Shaping a minibinder for an archaeal metallopeptidase domain protein

Our target is a metallopeptidase domain-containing protein from a Thermoproteota archaeon, possibly just one domain of it: MKENENREKLYSCKNFGDIFELVKDIVYKKYKKSRGGLSLYLVNAPTYILAYHIMGSNLIAINKIILDALYQITEDKRKINSYIFVVLLHEYLHSLGIYDERLVSKIEFEICQEFFGEDHITTQMINRGILEIFPELKFFPIKTKIKDGYEIVKDFDRSSTSKYIY

Our starting design is an 84-residue minibinder: MTEEERQERMIRIIEKMEKALQEIEDNPDGSEAEQKFAAKLIVALIALREALAGEGPELTDEDLDEIEQDYDELKQEVEEEENQ

Predicted starting complex, target first:
Amino acid sequence: MKENENREKLYSCKNFGDIFELVKDIVYKKYKKSRGGLSLYLVNAPTYILAYHIMGSNLIAINKIILDALYQITEDKRKINSYIFVVLLHEYLHSLGIYDERLVSKIEFEICQEFFGEDHITTQMINRGILEIFPELKFFPIKTKIKDGYEIVKDFDRSSTSKYIY
Amino acid sequence: MTEEERQERMIRIIEKMEKALQEIEDNPDGSEAEQKFAAKLIVALIALREALAGEGPELTDEDLDEIEQDYDELKQEVEEEENQ
Repeated sequence: MKENENREKLYSCKNFGDIFELVKDIVYKKYKKSRGGLSLYLVNAPTYILAYHIMGSNLIAINKIILDALYQITEDKRKINSYIFVVLLHEYLHSLGIYDERLVSKIEFEICQEFFGEDHITTQMINRGILEIFPELKFFPIKTKIKDGYEIVKDFDRSSTSKYIY
Repeated sequence: MTEEERQERMIRIIEKMEKALQEIEDNPDGSEAEQKFAAKLIVALIALREALAGEGPELTDEDLDEIEQDYDELKQEVEEEENQ
């Protein structure tokens, strides 16, 4: 079944770049749209922000405070890779020019349902929220002060896909 | 400062910071100072845009002063690296 193959591809990803290449591949397969030239920053942002794409830029940001909390909650690579996939997919769709949040959410749900299945971690995360997958986060002690901190992810966008956007 | 004046100030800061971010993106071999500047611009832009949309915490005049001071200091740091 293709769902099982796609799940195994996701679980075999070793870093943000691997996951992002899978995001781009899946979006291209379904919609024949792609772009390249994106950079990923991990930044310390307030906890109501999971990730962010600054419209008109080449940047995606993931909230490092939330991501670090998830690494402390679980060592389950399948859950972590699924989280990173969903937040990157959401912001990648924004970077393709899909600005309406309801439409982005609908598209990301349809993608995850088709490629990973209705019962998969990604699909459930979109449908029921991240607390369904990470219930421990509800009671996790998050720092009350947000200190400066960032990381620029190396080798994030490995893309010859920029050659297809003409 | 009135609420309208503060919103106009936030819009001006956003425009300034978006321009600066675009200039950094146009130079992909940017220095460590430019990378640090970009990271700070991203965080500030998120806070400003969320506050303006009413979806994040309100930003006080002191918050905006601090954001602009950080911008000026980091911009100067980038310019000093360019002149070495």

The site on the target is largely hydrophobic. Its strands supply Tyr41, Val43, Tyr52, Leu59, Tyr150 and Ile152, and its loops add Tyr48, Ile49 and the stretch from Ile54 to Asn58. The binder lays its second helix across this surface, with its first helix alongside, near the target's Leu59. Every structure and outcome we discuss is computed, judged at the modelled interface, and none is measured. Each variant makes its changes to the binder that is the best design so far, and is compared with it.

We begin in the first helix. Once Glu25 is changed to Ala, the predicted interaction is undermined. The glutamate packs against the target's Asn58 and Leu59 and hydrogen bonds to the Asn58 backbone. Alanine keeps only Leu59 and probably offers too little in return, so we keep the starting design.

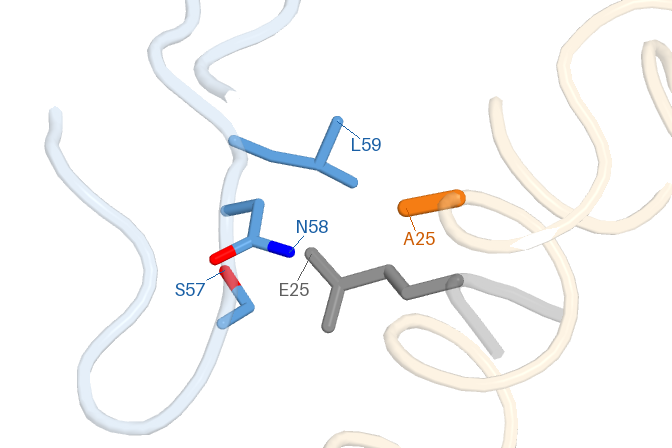
Glu25 to Ala near the target's Asn58 and Leu59, with the old side chain gray, the new one orange and target residues blue. Throughout, dashed lines are the polar contacts of just the one model drawn; the text goes by what most predictions agree on, which may be fewer bonds.

Next come Gln22 to Asn and Glu25 to Leu together, and predicted affinity improves. Gln22 only grazes the target's Gly56, whereas asparagine hydrogen bonds to that residue's backbone and packs against neighboring Ser57. Leu25 gives up the target's Asn58 but sets a hydrophobic side chain against Leu59. Farther off, the binder's Glu50 gains a hydrogen bond to the target's Tyr52. We cannot divide the credit, and both changes carry forward.

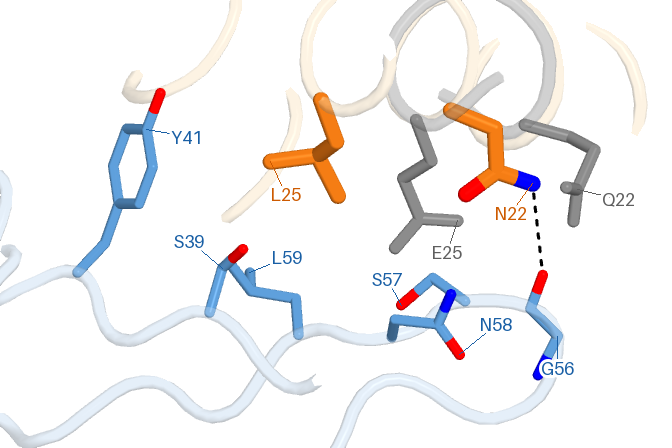
Gln22 to Asn and Glu25 to Leu beside the target's Gly56, Ser57, Asn58 and Leu59.

In the second helix, the outcome of Ile46 to Val is a large loss of predicted binding. Valine still touches the target's Ile49 and Tyr52, but the binder's Arg49 loses the target's Met55, and its Glu50 loses Ile49. Removing a single carbon may alter how this end of the helix sits. Ile46 stays.

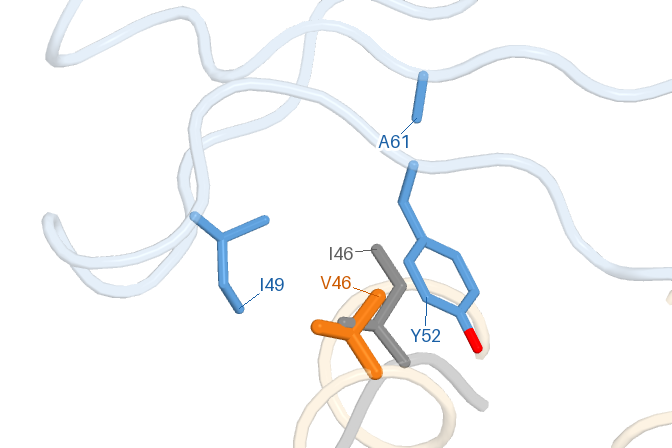
Ile46 to Val beside the target's Ile49, Tyr52 and Ala61.

Against the best design so far, Glu18 to Val with Leu25 to Thr is predicted to be far weaker. Glu18 had skimmed the target's Ile54 to Gly56, and Leu25 had rested on Leu59. The variant has no reliable placement on the target, so we cannot read new contacts or blame either change alone. We drop it.

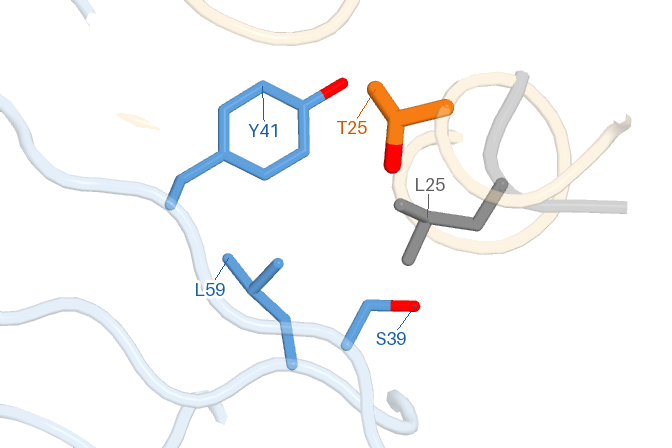
Leu25 to Thr, laid onto the earlier design's pose, near the target's Ser39, Tyr41 and Leu59.

With Asp29 changed to Pro, the modelled interaction is essentially preserved. Neither residue makes lasting contact with the target from this binder loop, and we keep the aspartate.

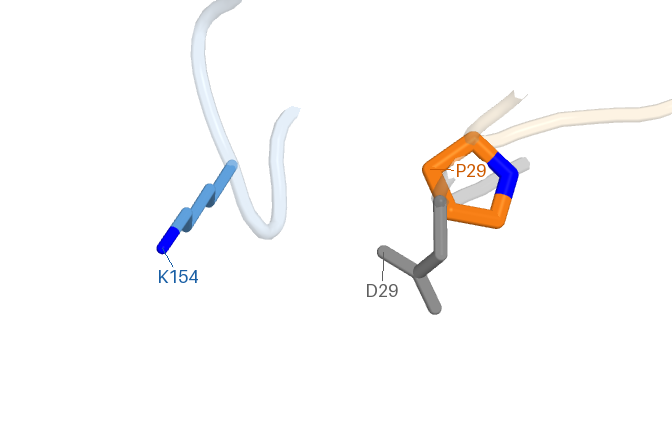
Asp29 to Pro, shown with the target's Lys154.

Now Ile42 goes to Arg, and predicted affinity worsens sharply. Isoleucine nestles among the target's Tyr41, Val43, Ile54 and Leu59, while the arginine variant finds no dependable pose. A long, charged side chain probably fits this hydrophobic hollow poorly. Ile42 remains.

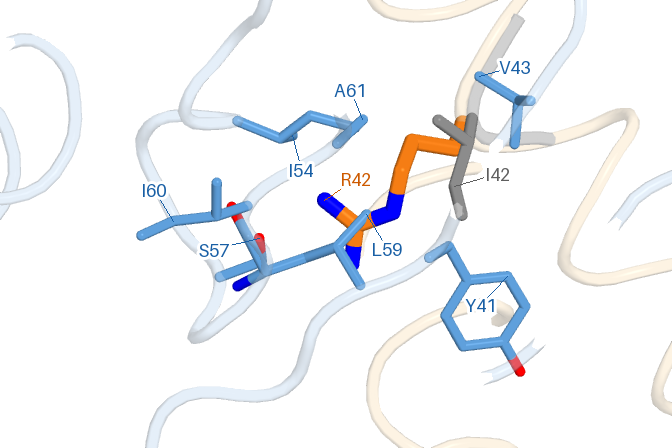
Ile42 to Arg, laid onto the earlier design's pose, among the target's Tyr41, Val43, Ile54 and Leu59.

Pairing Leu25 to Val with Leu45 to Ala brings a large loss of computed binding. Valine still reaches the target's Leu59, but alanine hardly meets the Ile54 that Leu45 covered. The binder's Arg49 also loses the target's Met55, and Glu50 loses its hydrogen bond to Tyr52. Thinner packing is a plausible cause, though the two changes cannot be separated. Both leucines stay.

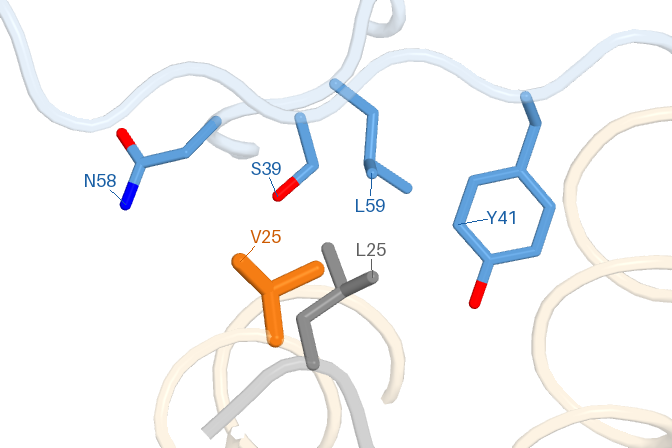
Leu25 to Val near the target's Tyr41, Asn58 and Leu59.

Asp29 to Gly comes out about equivalent in predicted binding. Glycine forms no steady target contact either. Since both rigid proline and flexible glycine are tolerated, this position seems to matter little to the interface, and we leave it alone.

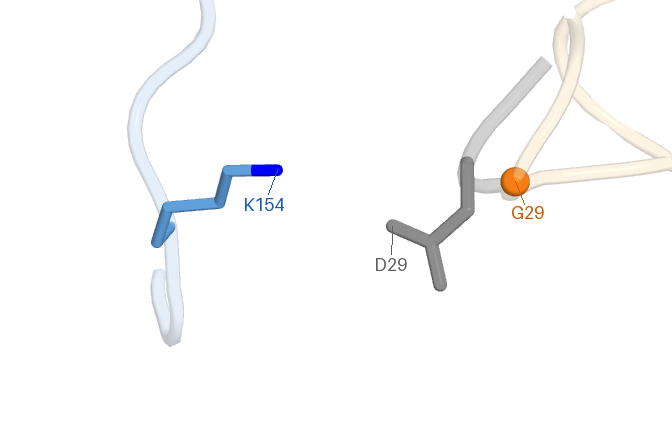
Asp29 to Gly, shown with the target's Lys154.

Once Lys36 goes to Phe and Ile46 to Met, the predicted interaction is severely undermined. The lysine had only brushed the target's Tyr150, while the isoleucine sat against Ile49 and Tyr52. No trustworthy pose emerges. The earlier valine result makes position 46 a suspect, but the bulky phenylalanine could also contribute. Neither is kept.

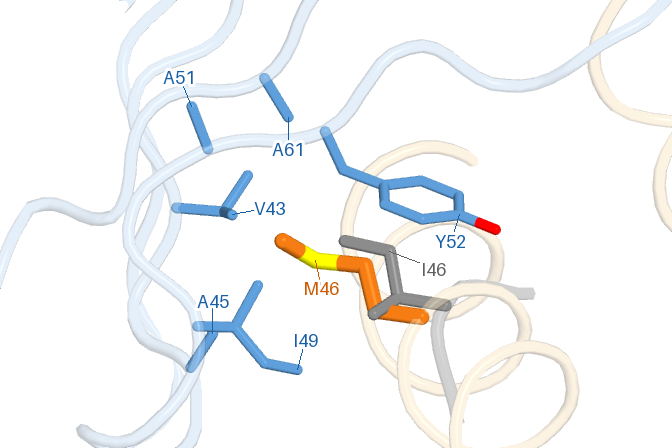
Ile46 to Met near the target's Val43, Ile49, Tyr52 and Ala61.

We turn to the binder's Val43 to Arg, and predicted affinity worsens. The valine packs against the target's own Val43. Arginine trades that for a hydrogen bond to the target's Asn44 backbone and a salt bridge with Asp148. Such polar contacts compete with water and apparently do not repay the lost packing, so valine stays.

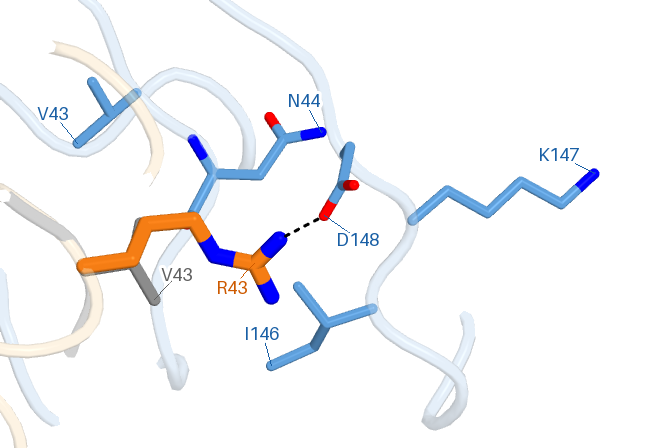
The binder's Val43 to Arg near the target's Val43, Asn44 and Asp148.

The outcome of Ile46 to Val with Glu50 to Arg is a steep fall in predicted binding. Both original residues touch the target's Ile49 and Tyr52, with Glu50 hydrogen bonding to the tyrosine, and the variant cannot be placed with confidence. Val46 was already costly alone, so we learn little about Arg50. We set the pair aside.

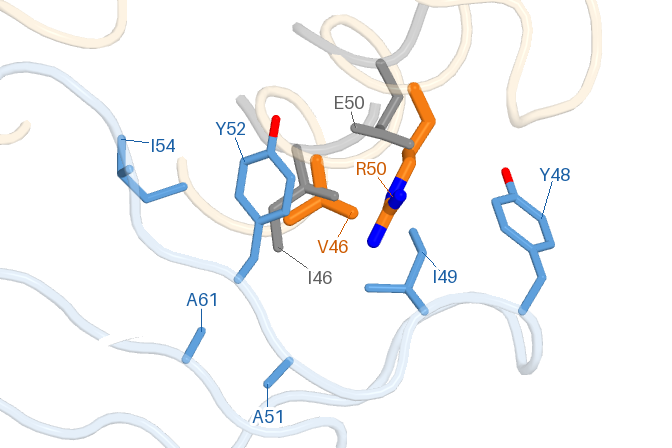
Ile46 to Val and Glu50 to Arg near the target's Tyr48, Ile49 and Tyr52.

Next to the best design so far, Ile42 to Met is predicted to be much weaker. Again there is no credible pose in the hollow around the target's Tyr41 and Leu59. Methionine is hydrophobic, so charge cannot be the whole story here. Isoleucine's compact, branched shape probably matters, and we retain it.

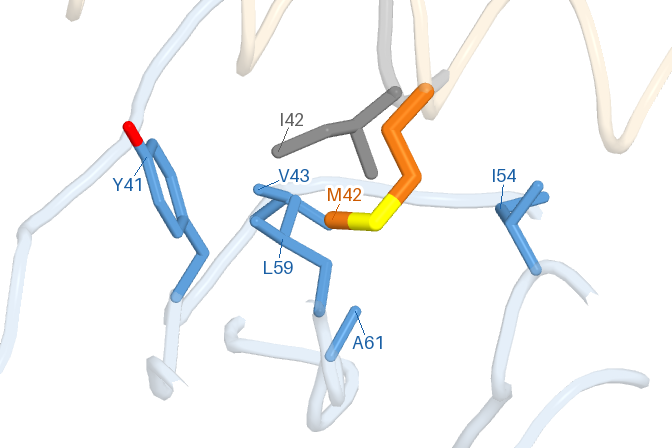
Ile42 to Met among the target's Tyr41, Val43, Ile54 and Leu59.

When Arg49 becomes Phe, the modelled interaction is strengthened. Arginine packs against the target's Tyr52 and Met55 and hydrogen bonds to the Met55 backbone. Phenylalanine keeps both neighbors without that bond. An uncharged ring likely suits an aromatic and a sulfur-containing side chain better, and Phe49 carries forward.

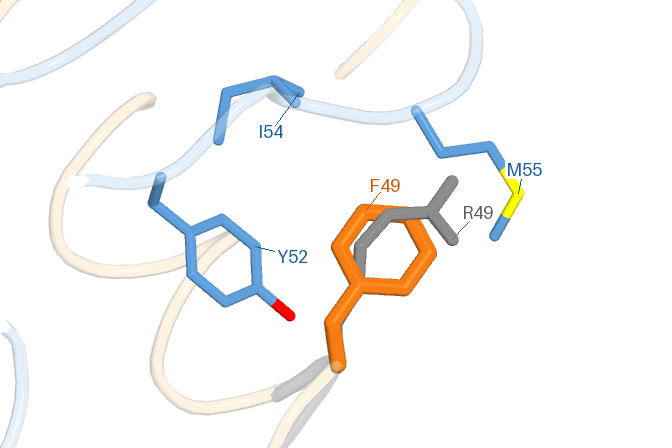
Arg49 to Phe beside the target's Tyr52, Ile54 and Met55.

We try Glu18 to Val by itself, and predicted affinity improves. Where glutamate barely reached the target's loop, valine packs against Gly56, and the binder's Leu21 gains contact with the target's Ile54. A small nonpolar group may let the helix settle closer. We keep Val18. This also points toward Thr25 as the trouble in the earlier pair, although that design lacked Phe49.

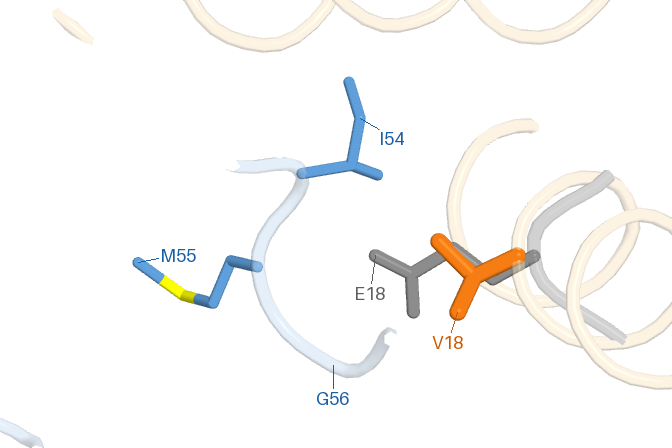
Glu18 to Val beside the target's Ile54, Met55 and Gly56.

Combining Asn22 to Leu with Ala39 to Phe gives a large loss of predicted binding and no convincing pose. Leucine's side chain cannot make the asparagine's hydrogen bond to the target's Gly56. Phenylalanine may also crowd the target's Tyr41 and Tyr150, where alanine fits closely. Either could be responsible, and we take neither.

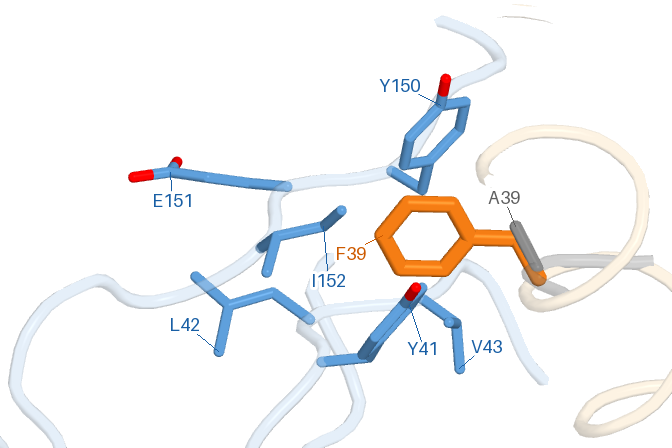
Ala39 to Phe, laid onto the earlier design's pose, near the target's Tyr41, Val43 and Tyr150.

In a binder loop, Pro57 to Gly is predicted to be roughly equivalent. Proline leans on the target's Tyr48 and glycine scarcely reaches it, suggesting that this edge contact adds little. Proline stays.

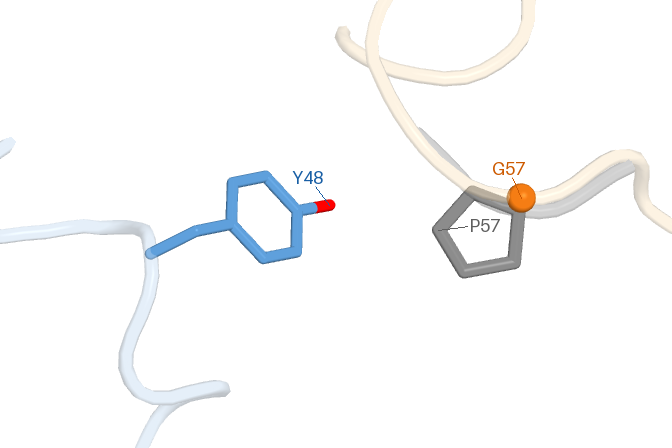
Pro57 to Gly beside the target's Tyr48.

Once Leu21 is changed to Pro, the predicted interaction is greatly undermined. Proline keeps the target's Leu59 but loses Ile54. The binder's Asn22 gains a hydrogen bond to the target's Asn58 backbone, and Leu25 reaches Tyr41. Because proline lacks the backbone hydrogen a helix needs, these new contacts may reflect distortion. We keep Leu21.

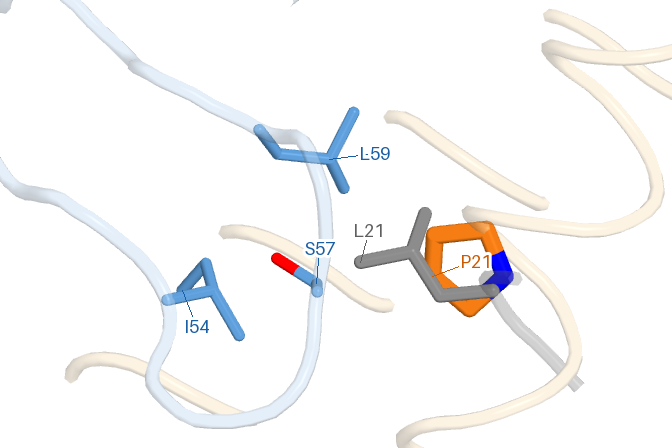
Leu21 to Pro near the target's Ile54, Ser57 and Leu59.

The best design overall thus carries Glu18 to Val, Gln22 to Asn, Glu25 to Leu and Arg49 to Phe. It is predicted to bind far better than the start, with a confidently modelled interface.

Here is its sequence: MTEEERQERMIRIIEKMVKALNEILDNPDGSEAEQKFAAKLIVALIALFEALAGEGPELTDEDLDEIEQDYDELKQEVEEEENQ

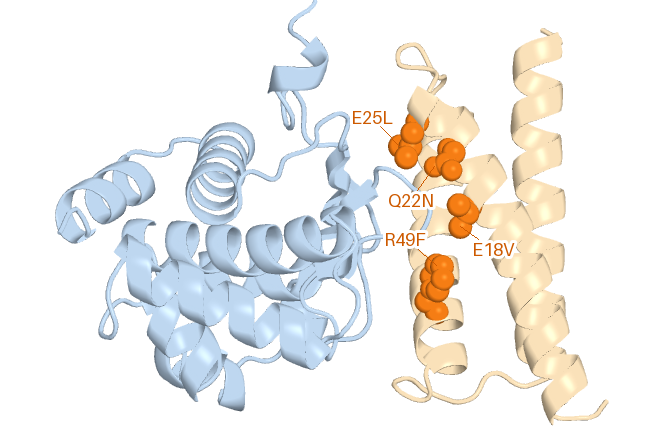
The whole final complex, with the target pale blue, the binder pale orange and side chains that differ from the start as orange spheres.

So what does this target want? The predictions favor closely fitted hydrophobic side chains along the binder's second helix: Ile42 in the hollow around the target's Tyr41 and Leu59, Val43 against its counterpart, Ile46 against Ile49 and Tyr52, and an aromatic ring at 49 against Tyr52 and Met55. From the first helix, they favor Val18 against the target's Gly56 and Leu21 against Ile54 and Leu59. The binder's Asn22, Leu25, Ala39, Leu45 and Glu50 look worth keeping too, though the evidence for them comes mostly from paired changes.

The predictions argue against arginine at binder positions 42 and 43, methionine at 42, valine at 46, alanine at 25 and proline within the first helix, while loop positions 29 and 57 appear forgiving. Above all, they favor a snug nonpolar fit, which an extra hydrogen bond or salt bridge does not necessarily replace.